Designing a nanobody against a DUF7718 family protein

The target, a DUF7718 family protein from Natrialbaceae, presents a chemically mixed site, with aromatic rings lying among charged side chains on helices and neighboring loops. A binder must cover the greasy patches without burying a charge that has no partner. None of the nanobodies here has been made or assayed, and every structure and binding effect is a prediction.

Target sequence: MTDELEPVWEDWTNGTTQPTARIQQRVYYDHPIVTEFCIQLEYNRAVHYDMDQPAFREVARFDHNIAPNRGHDIREEGLHMDLFPRTEHEKKVEDFPHVPLPYAPKWCRRFLEEQYEHYLGRFEQIAGVKRPERFYD

Starting nanobody: QVQLAESGGGLVQPGGSLRLSCSASGGISSIGFMGWYRQAPGKQRELVASITFFGLVTTNYADSVKGRFTISRDNVEKRVYLEMNNLKPEDTAVYYCNAFAVDGEYWGQGTQVTVSS

Numbering runs sequentially along each chain and follows no antibody scheme. Every mutation is in the nanobody, and each round is compared with the parent sequence, the best design up to that point.

Round 1. The mutations are F33L in CDR1, S50L in CDR2 and F100L in CDR3. The starting nanobody has no reliable pose, so the old residues have no known partners. The variant looks like a worse binder than the parent sequence in the prediction, and is dropped. Its pose is also uncertain, leaving no contacts to explain the result.

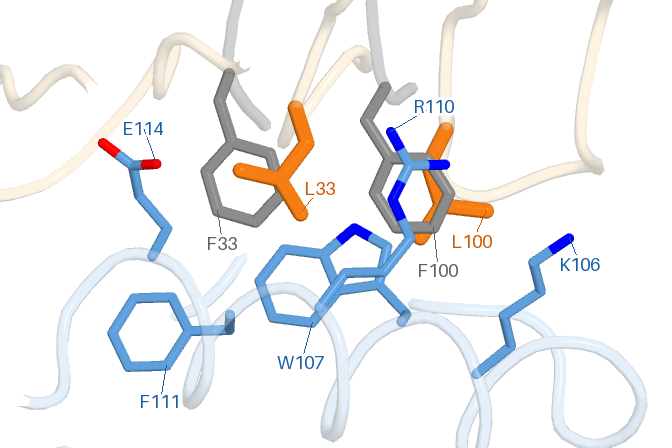
F33L and F100L near target K106, W107, R110, F111 and E114, with old side chains gray, new ones orange and target residues blue. Throughout, dashed lines are the polar contacts of just the one model drawn; the description keeps to bonds found in a majority of the models.

Round 2. F54H in CDR2 accompanies V102I and D103T in CDR3, again with no known contacts to start from. The trio is expected to weaken the complex and is discarded. There is still no trustworthy pose, and no single mutation can be blamed.

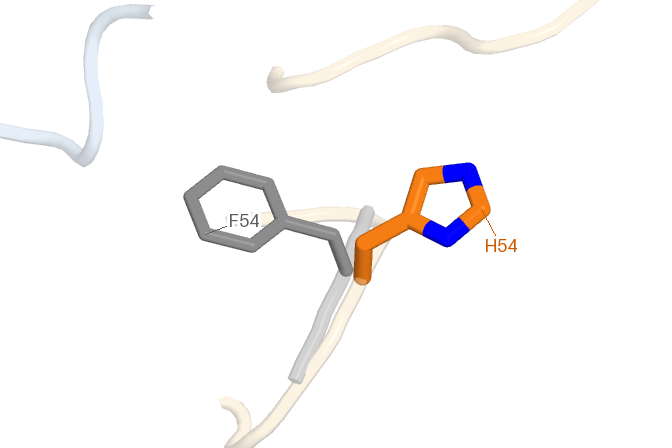
F54H, with the old binder superimposed on the new pose and no target residue close enough to draw.

Round 3. F33L is now combined with G55K and T59H in CDR2, on the same unplaced parent. Predicted affinity improves, and this becomes the parent sequence. A credible pose appears: L33 rests against the target's R110 and F111, K55 forms a salt bridge with target D95, and the backbone of H59 hydrogen-bonds to target Q115. Anchoring both helix and loop may settle the nanobody, though the three mutations cannot be credited separately.

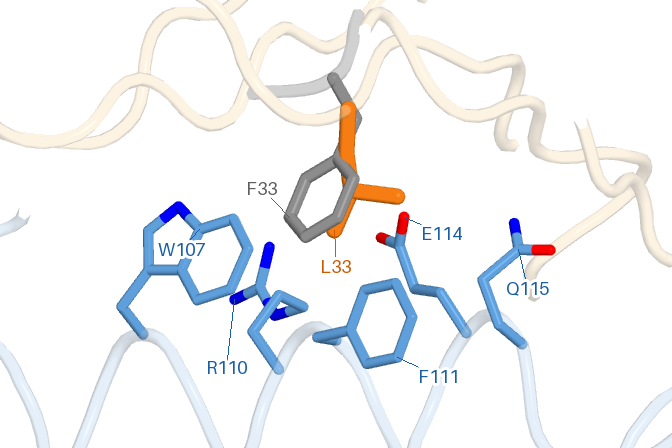
F33L beside target W107, R110, F111, E114 and Q115.

Round 4. E105Y replaces a CDR3 glutamate that forms a salt bridge with the target's R110. The computed effect is strongly unfavorable, and E105 stays. The variant has no dependable pose. Tyrosine is neutral and bulky, so it probably forfeits the attraction to arginine and may also fit poorly.

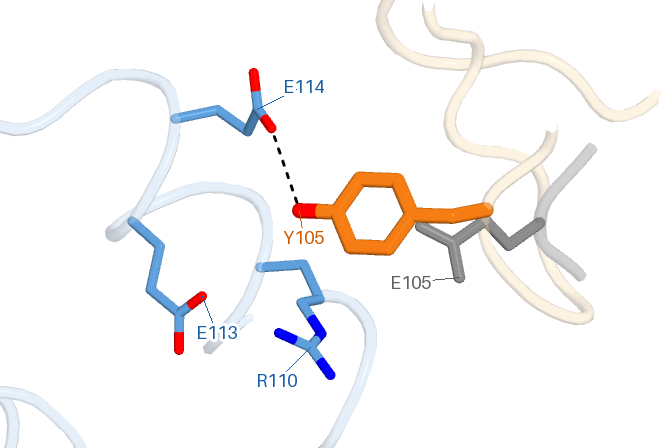
E105Y near target R110, E113 and E114.

Round 5. F100L, alone this time, changes a CDR3 ring lying against the target's K106, W107 and R110. The mutation tightens modelled binding and is carried forward. Leucine keeps W107 and R110 but leaves K106. Elsewhere, L33 shifts from target R110 to E114, and framework Y37 gains contact with E114 and a hydrogen bond to R110. Hydrogen bonds from S50 to target E114 and from H59 to Q115 are lost. The smaller side chain plausibly lets the nanobody sit better against the helix.

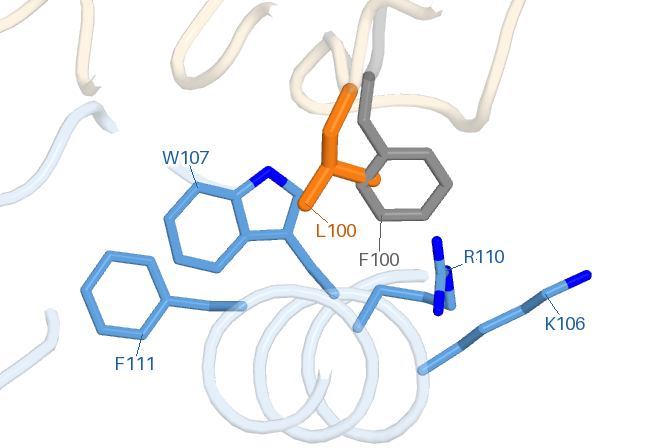
F100L among target K106, W107, R110 and F111.

Round 6. S50D alters a CDR2 serine that hydrogen-bonds to the target's Q115 and to the backbone of E114. The variant looks like a far worse binder in the model, and is rejected. No convincing pose remains. Aspartate would bring a negative charge close to E114, and it cannot donate a hydrogen bond as the serine hydroxyl does. Leucine, tried here in round 1 with other mutations, also lacks that donor.

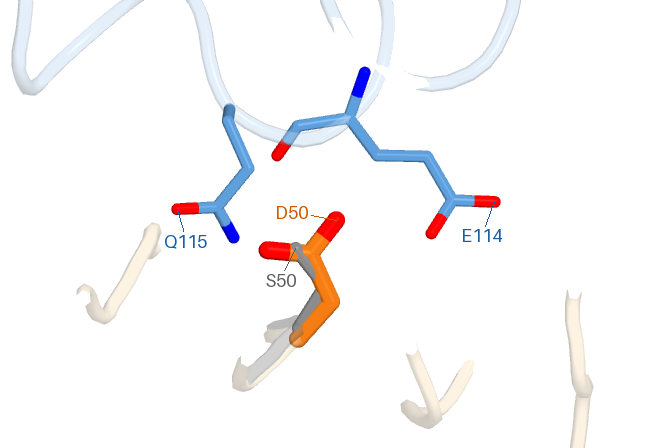
S50D beside target E114 and Q115, with the variant superimposed on the earlier design's pose.

Round 7. A101N changes a CDR3 residue whose backbone hydrogen-bonds to the target's W107. It is expected to leave the complex about as stable as before, and the parent sequence stands. Asparagine keeps that bond and adds nothing, presumably because the position works through its main chain.

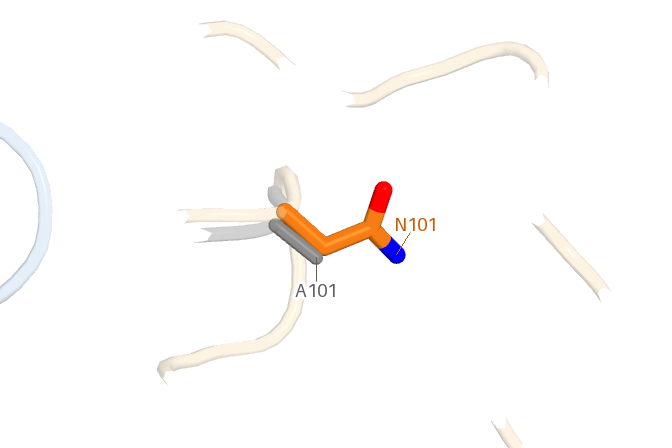
A101N, with no target residue close enough to draw.

Round 8. The reversions H59T and L100F come with V102T. H59 only grazes the target's Q115 and H118, L100 lies against W107 and R110, and V102 covers P97, H98 and V99. Predicted affinity falls sharply, and none is kept. T59 still grazes Q115, F100 regains K106 and T102 keeps valine's partners. However, L33 and L47 lose target E114, and A101 loses its bond to W107. Restoring the ring may unseat the nanobody, consistent with round 5, but the other mutations could contribute.

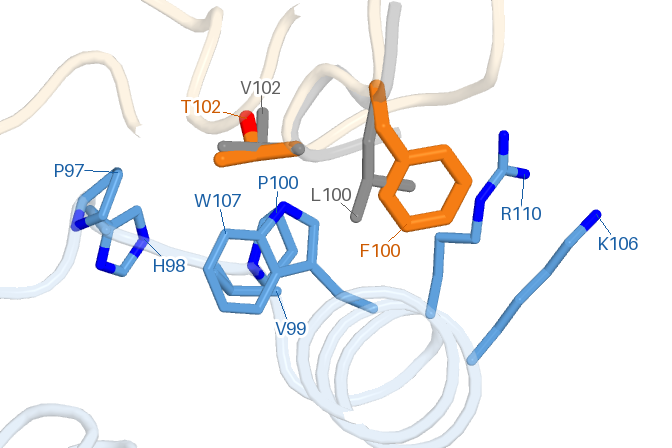
V102T and L100F near target P97, H98, V99, P100, K106, W107 and R110.

Round 9. The mutations are L33F, F54L and L100F. L33 touches the target's F111, E114 and Q115, F54 touches F96, P97 and F111, and L100 touches W107 and R110. The computed result is strongly unfavorable, so the parent sequence is retained. F33 trades Q115 for R110, L54 loses P97, and F100 again reaches K106. S50 and K55 gain hydrogen bonds, while L47 leaves target E114. Bulk may be misplaced, too much at the helix and too little at the loop, though these effects are not separable.

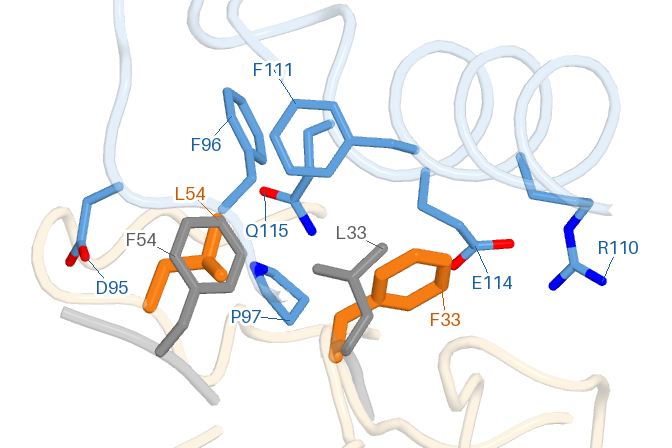
L33F and F54L near target D95, F96, P97, R110, F111, E114 and Q115.

Round 10. F54T on its own removes the CDR2 ring that contacts the target's F96, P97 and F111. It loosens modelled binding and is set aside. Threonine touches only target D95. T52 and L100 pick up F111, and the K55 backbone bonds to D95, without making up the loss. This hydrophobic cluster seems to suit a large nonpolar ring, which would also fit the earlier variants carrying histidine or leucine here.

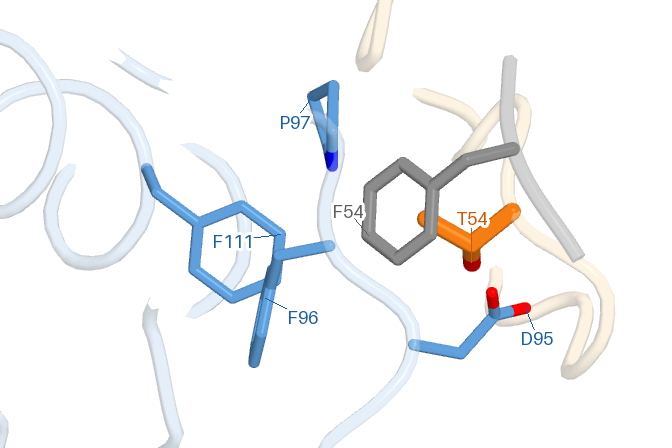
F54T beside target D95, F96, P97 and F111.

Round 11. E105P replaces the glutamate that lies along the target's R110 and pairs with its charge, while also sitting near the like charge of E114. The variant is predicted to be a worse binder, and is dropped. Proline still touches R110 but makes no salt bridge, and V102 loses target H98. The ion pair appears to outweigh the nearby repulsion, although proline may also distort the loop.

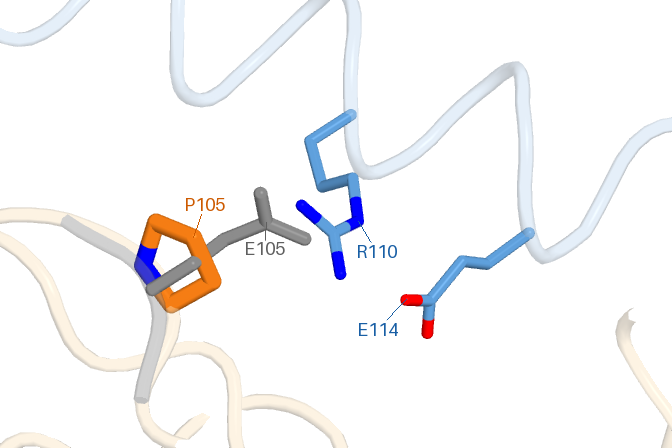
E105P near target R110 and E114.

Round 12. E105Q keeps the shape of that glutamate, the partner of target R110, but removes its charge. It is expected to weaken the complex, so E105 remains. Glutamine touches R110 and hydrogen-bonds to it, and V102 again loses target H98. With tyrosine, proline and glutamine all falling short, the missing negative charge is the simplest common explanation.

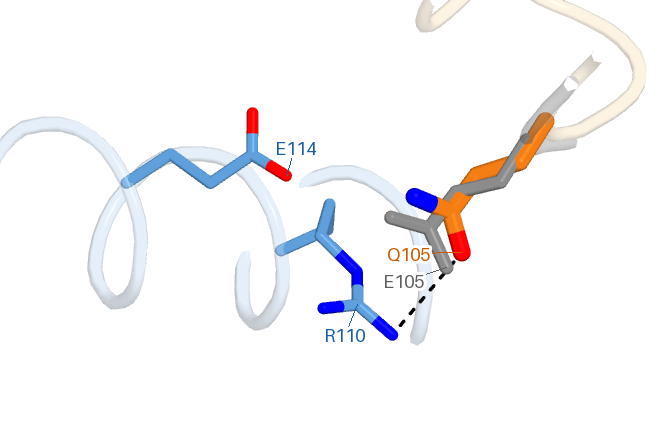
E105Q near target R110 and E114.

Round 13. T52S, L56V and T58A each trim a CDR2 side chain. T52 brushes the target's F111 and Q115, L56 rests on V93, and T58 hydrogen-bonds to Q115 while touching H118. Predicted affinity drops steeply, and the set is discarded. The pose becomes unreliable. Losing the T58 hydroxyl is a plausible cause, but so is the combined loss of packing.

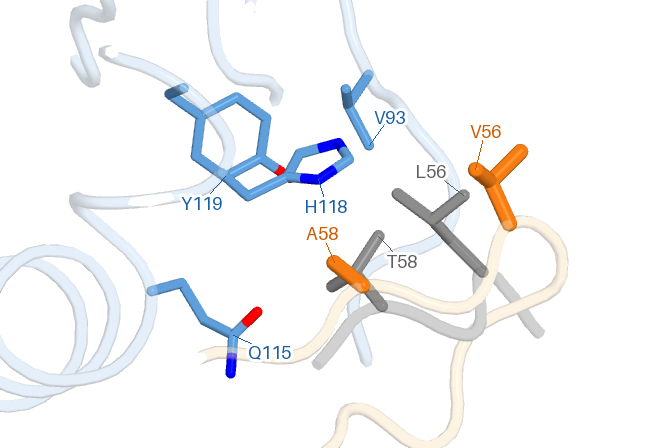
T58A and L56V near target V93, Q115, H118 and Y119.

Round 14. L56T puts a small polar residue in place of the leucine resting on the target's V93. The computed effect is favorable, and this becomes the parent sequence. Threonine keeps V93 and hydrogen-bonds to target D95 through both side chain and backbone. T52 gains target F111, F54 gains D95, and framework N60 bonds to the backbone of H118. Threonine probably suits this spot by offering a methyl group to the valine and a hydroxyl to the aspartate. The similarly shaped valine of round 13 has no such hydroxyl.

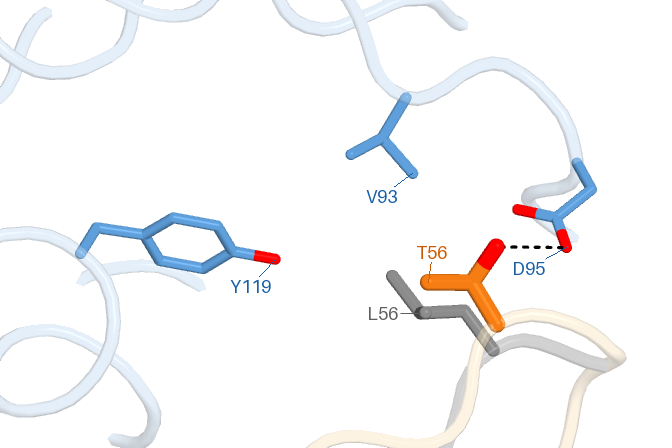
L56T near target V93, D95 and Y119.

Round 15. V102Y enlarges the CDR3 valine that now lies across the target's P97, H98, V99 and P100. The mutation greatly loosens modelled binding and is rejected. Tyrosine keeps V99 and P100 and reaches target Y103, but gives up P97 and H98, while N60 loses its bond to H118. The ring is probably too large to lie along this loop as valine does.

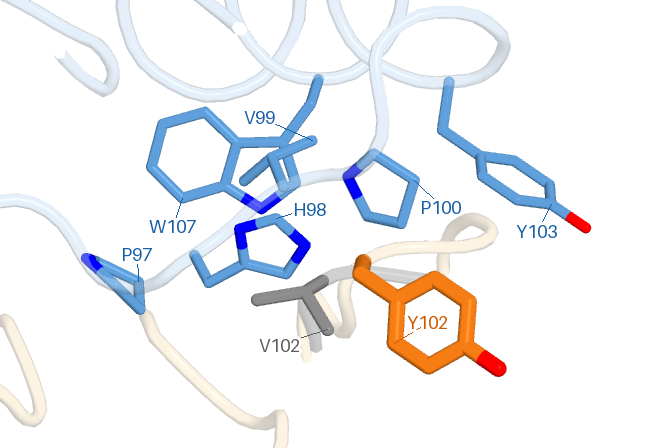
V102Y near target P97, H98, V99, P100, Y103 and W107.

The best design is the one from round 14, carrying F33L, G55K, T59H, L56T and F100L. It has a confidently modelled interface and is predicted to bind far better than the start.

Final nanobody: QVQLAESGGGLVQPGGSLRLSCSASGGISSIGLMGWYRQAPGKQRELVASITFFKTVTHNYADSVKGRFTISRDNVEKRVYLEMNNLKPEDTAVYYCNALAVDGEYWGQGTQVTVSS

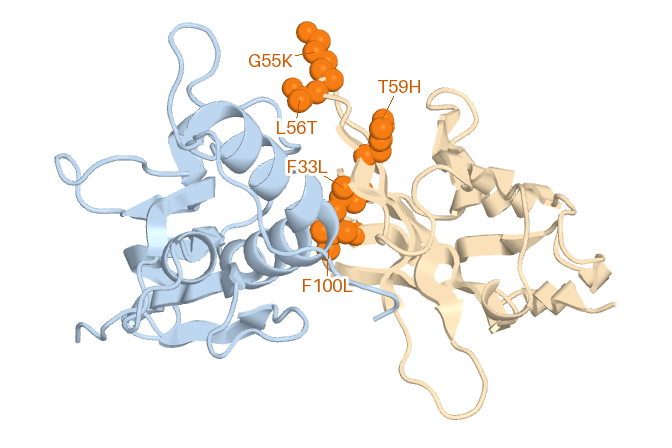
The final complex, with the target pale blue, the nanobody pale orange and side chains that differ from the start as orange spheres.

Along the target's helical face, the predictions favor moderate hydrophobic side chains: leucine at nanobody position 100 against W107, R110 and F111, and leucine at 33 beside it, though 33 is never varied alone. They favor a negative charge at 105 for target R110. The hydroxyls of nanobody S50 and T58, with framework Y37 and N60, supply hydrogen bonds around target E114 and Q115.

At the target's loop, they favor phenylalanine at nanobody position 54, threonine at 56 to serve both V93 and D95, and a compact valine at 102. Position 101 contributes its backbone and tolerates asparagine. K55 and H59 make no notable contacts in the final model, so their individual value is unresolved.

The changes to avoid, by these predictions, are an acid at nanobody position 50, a neutral residue at 105, a small polar residue at 54, and bulky rings at 100 or 102.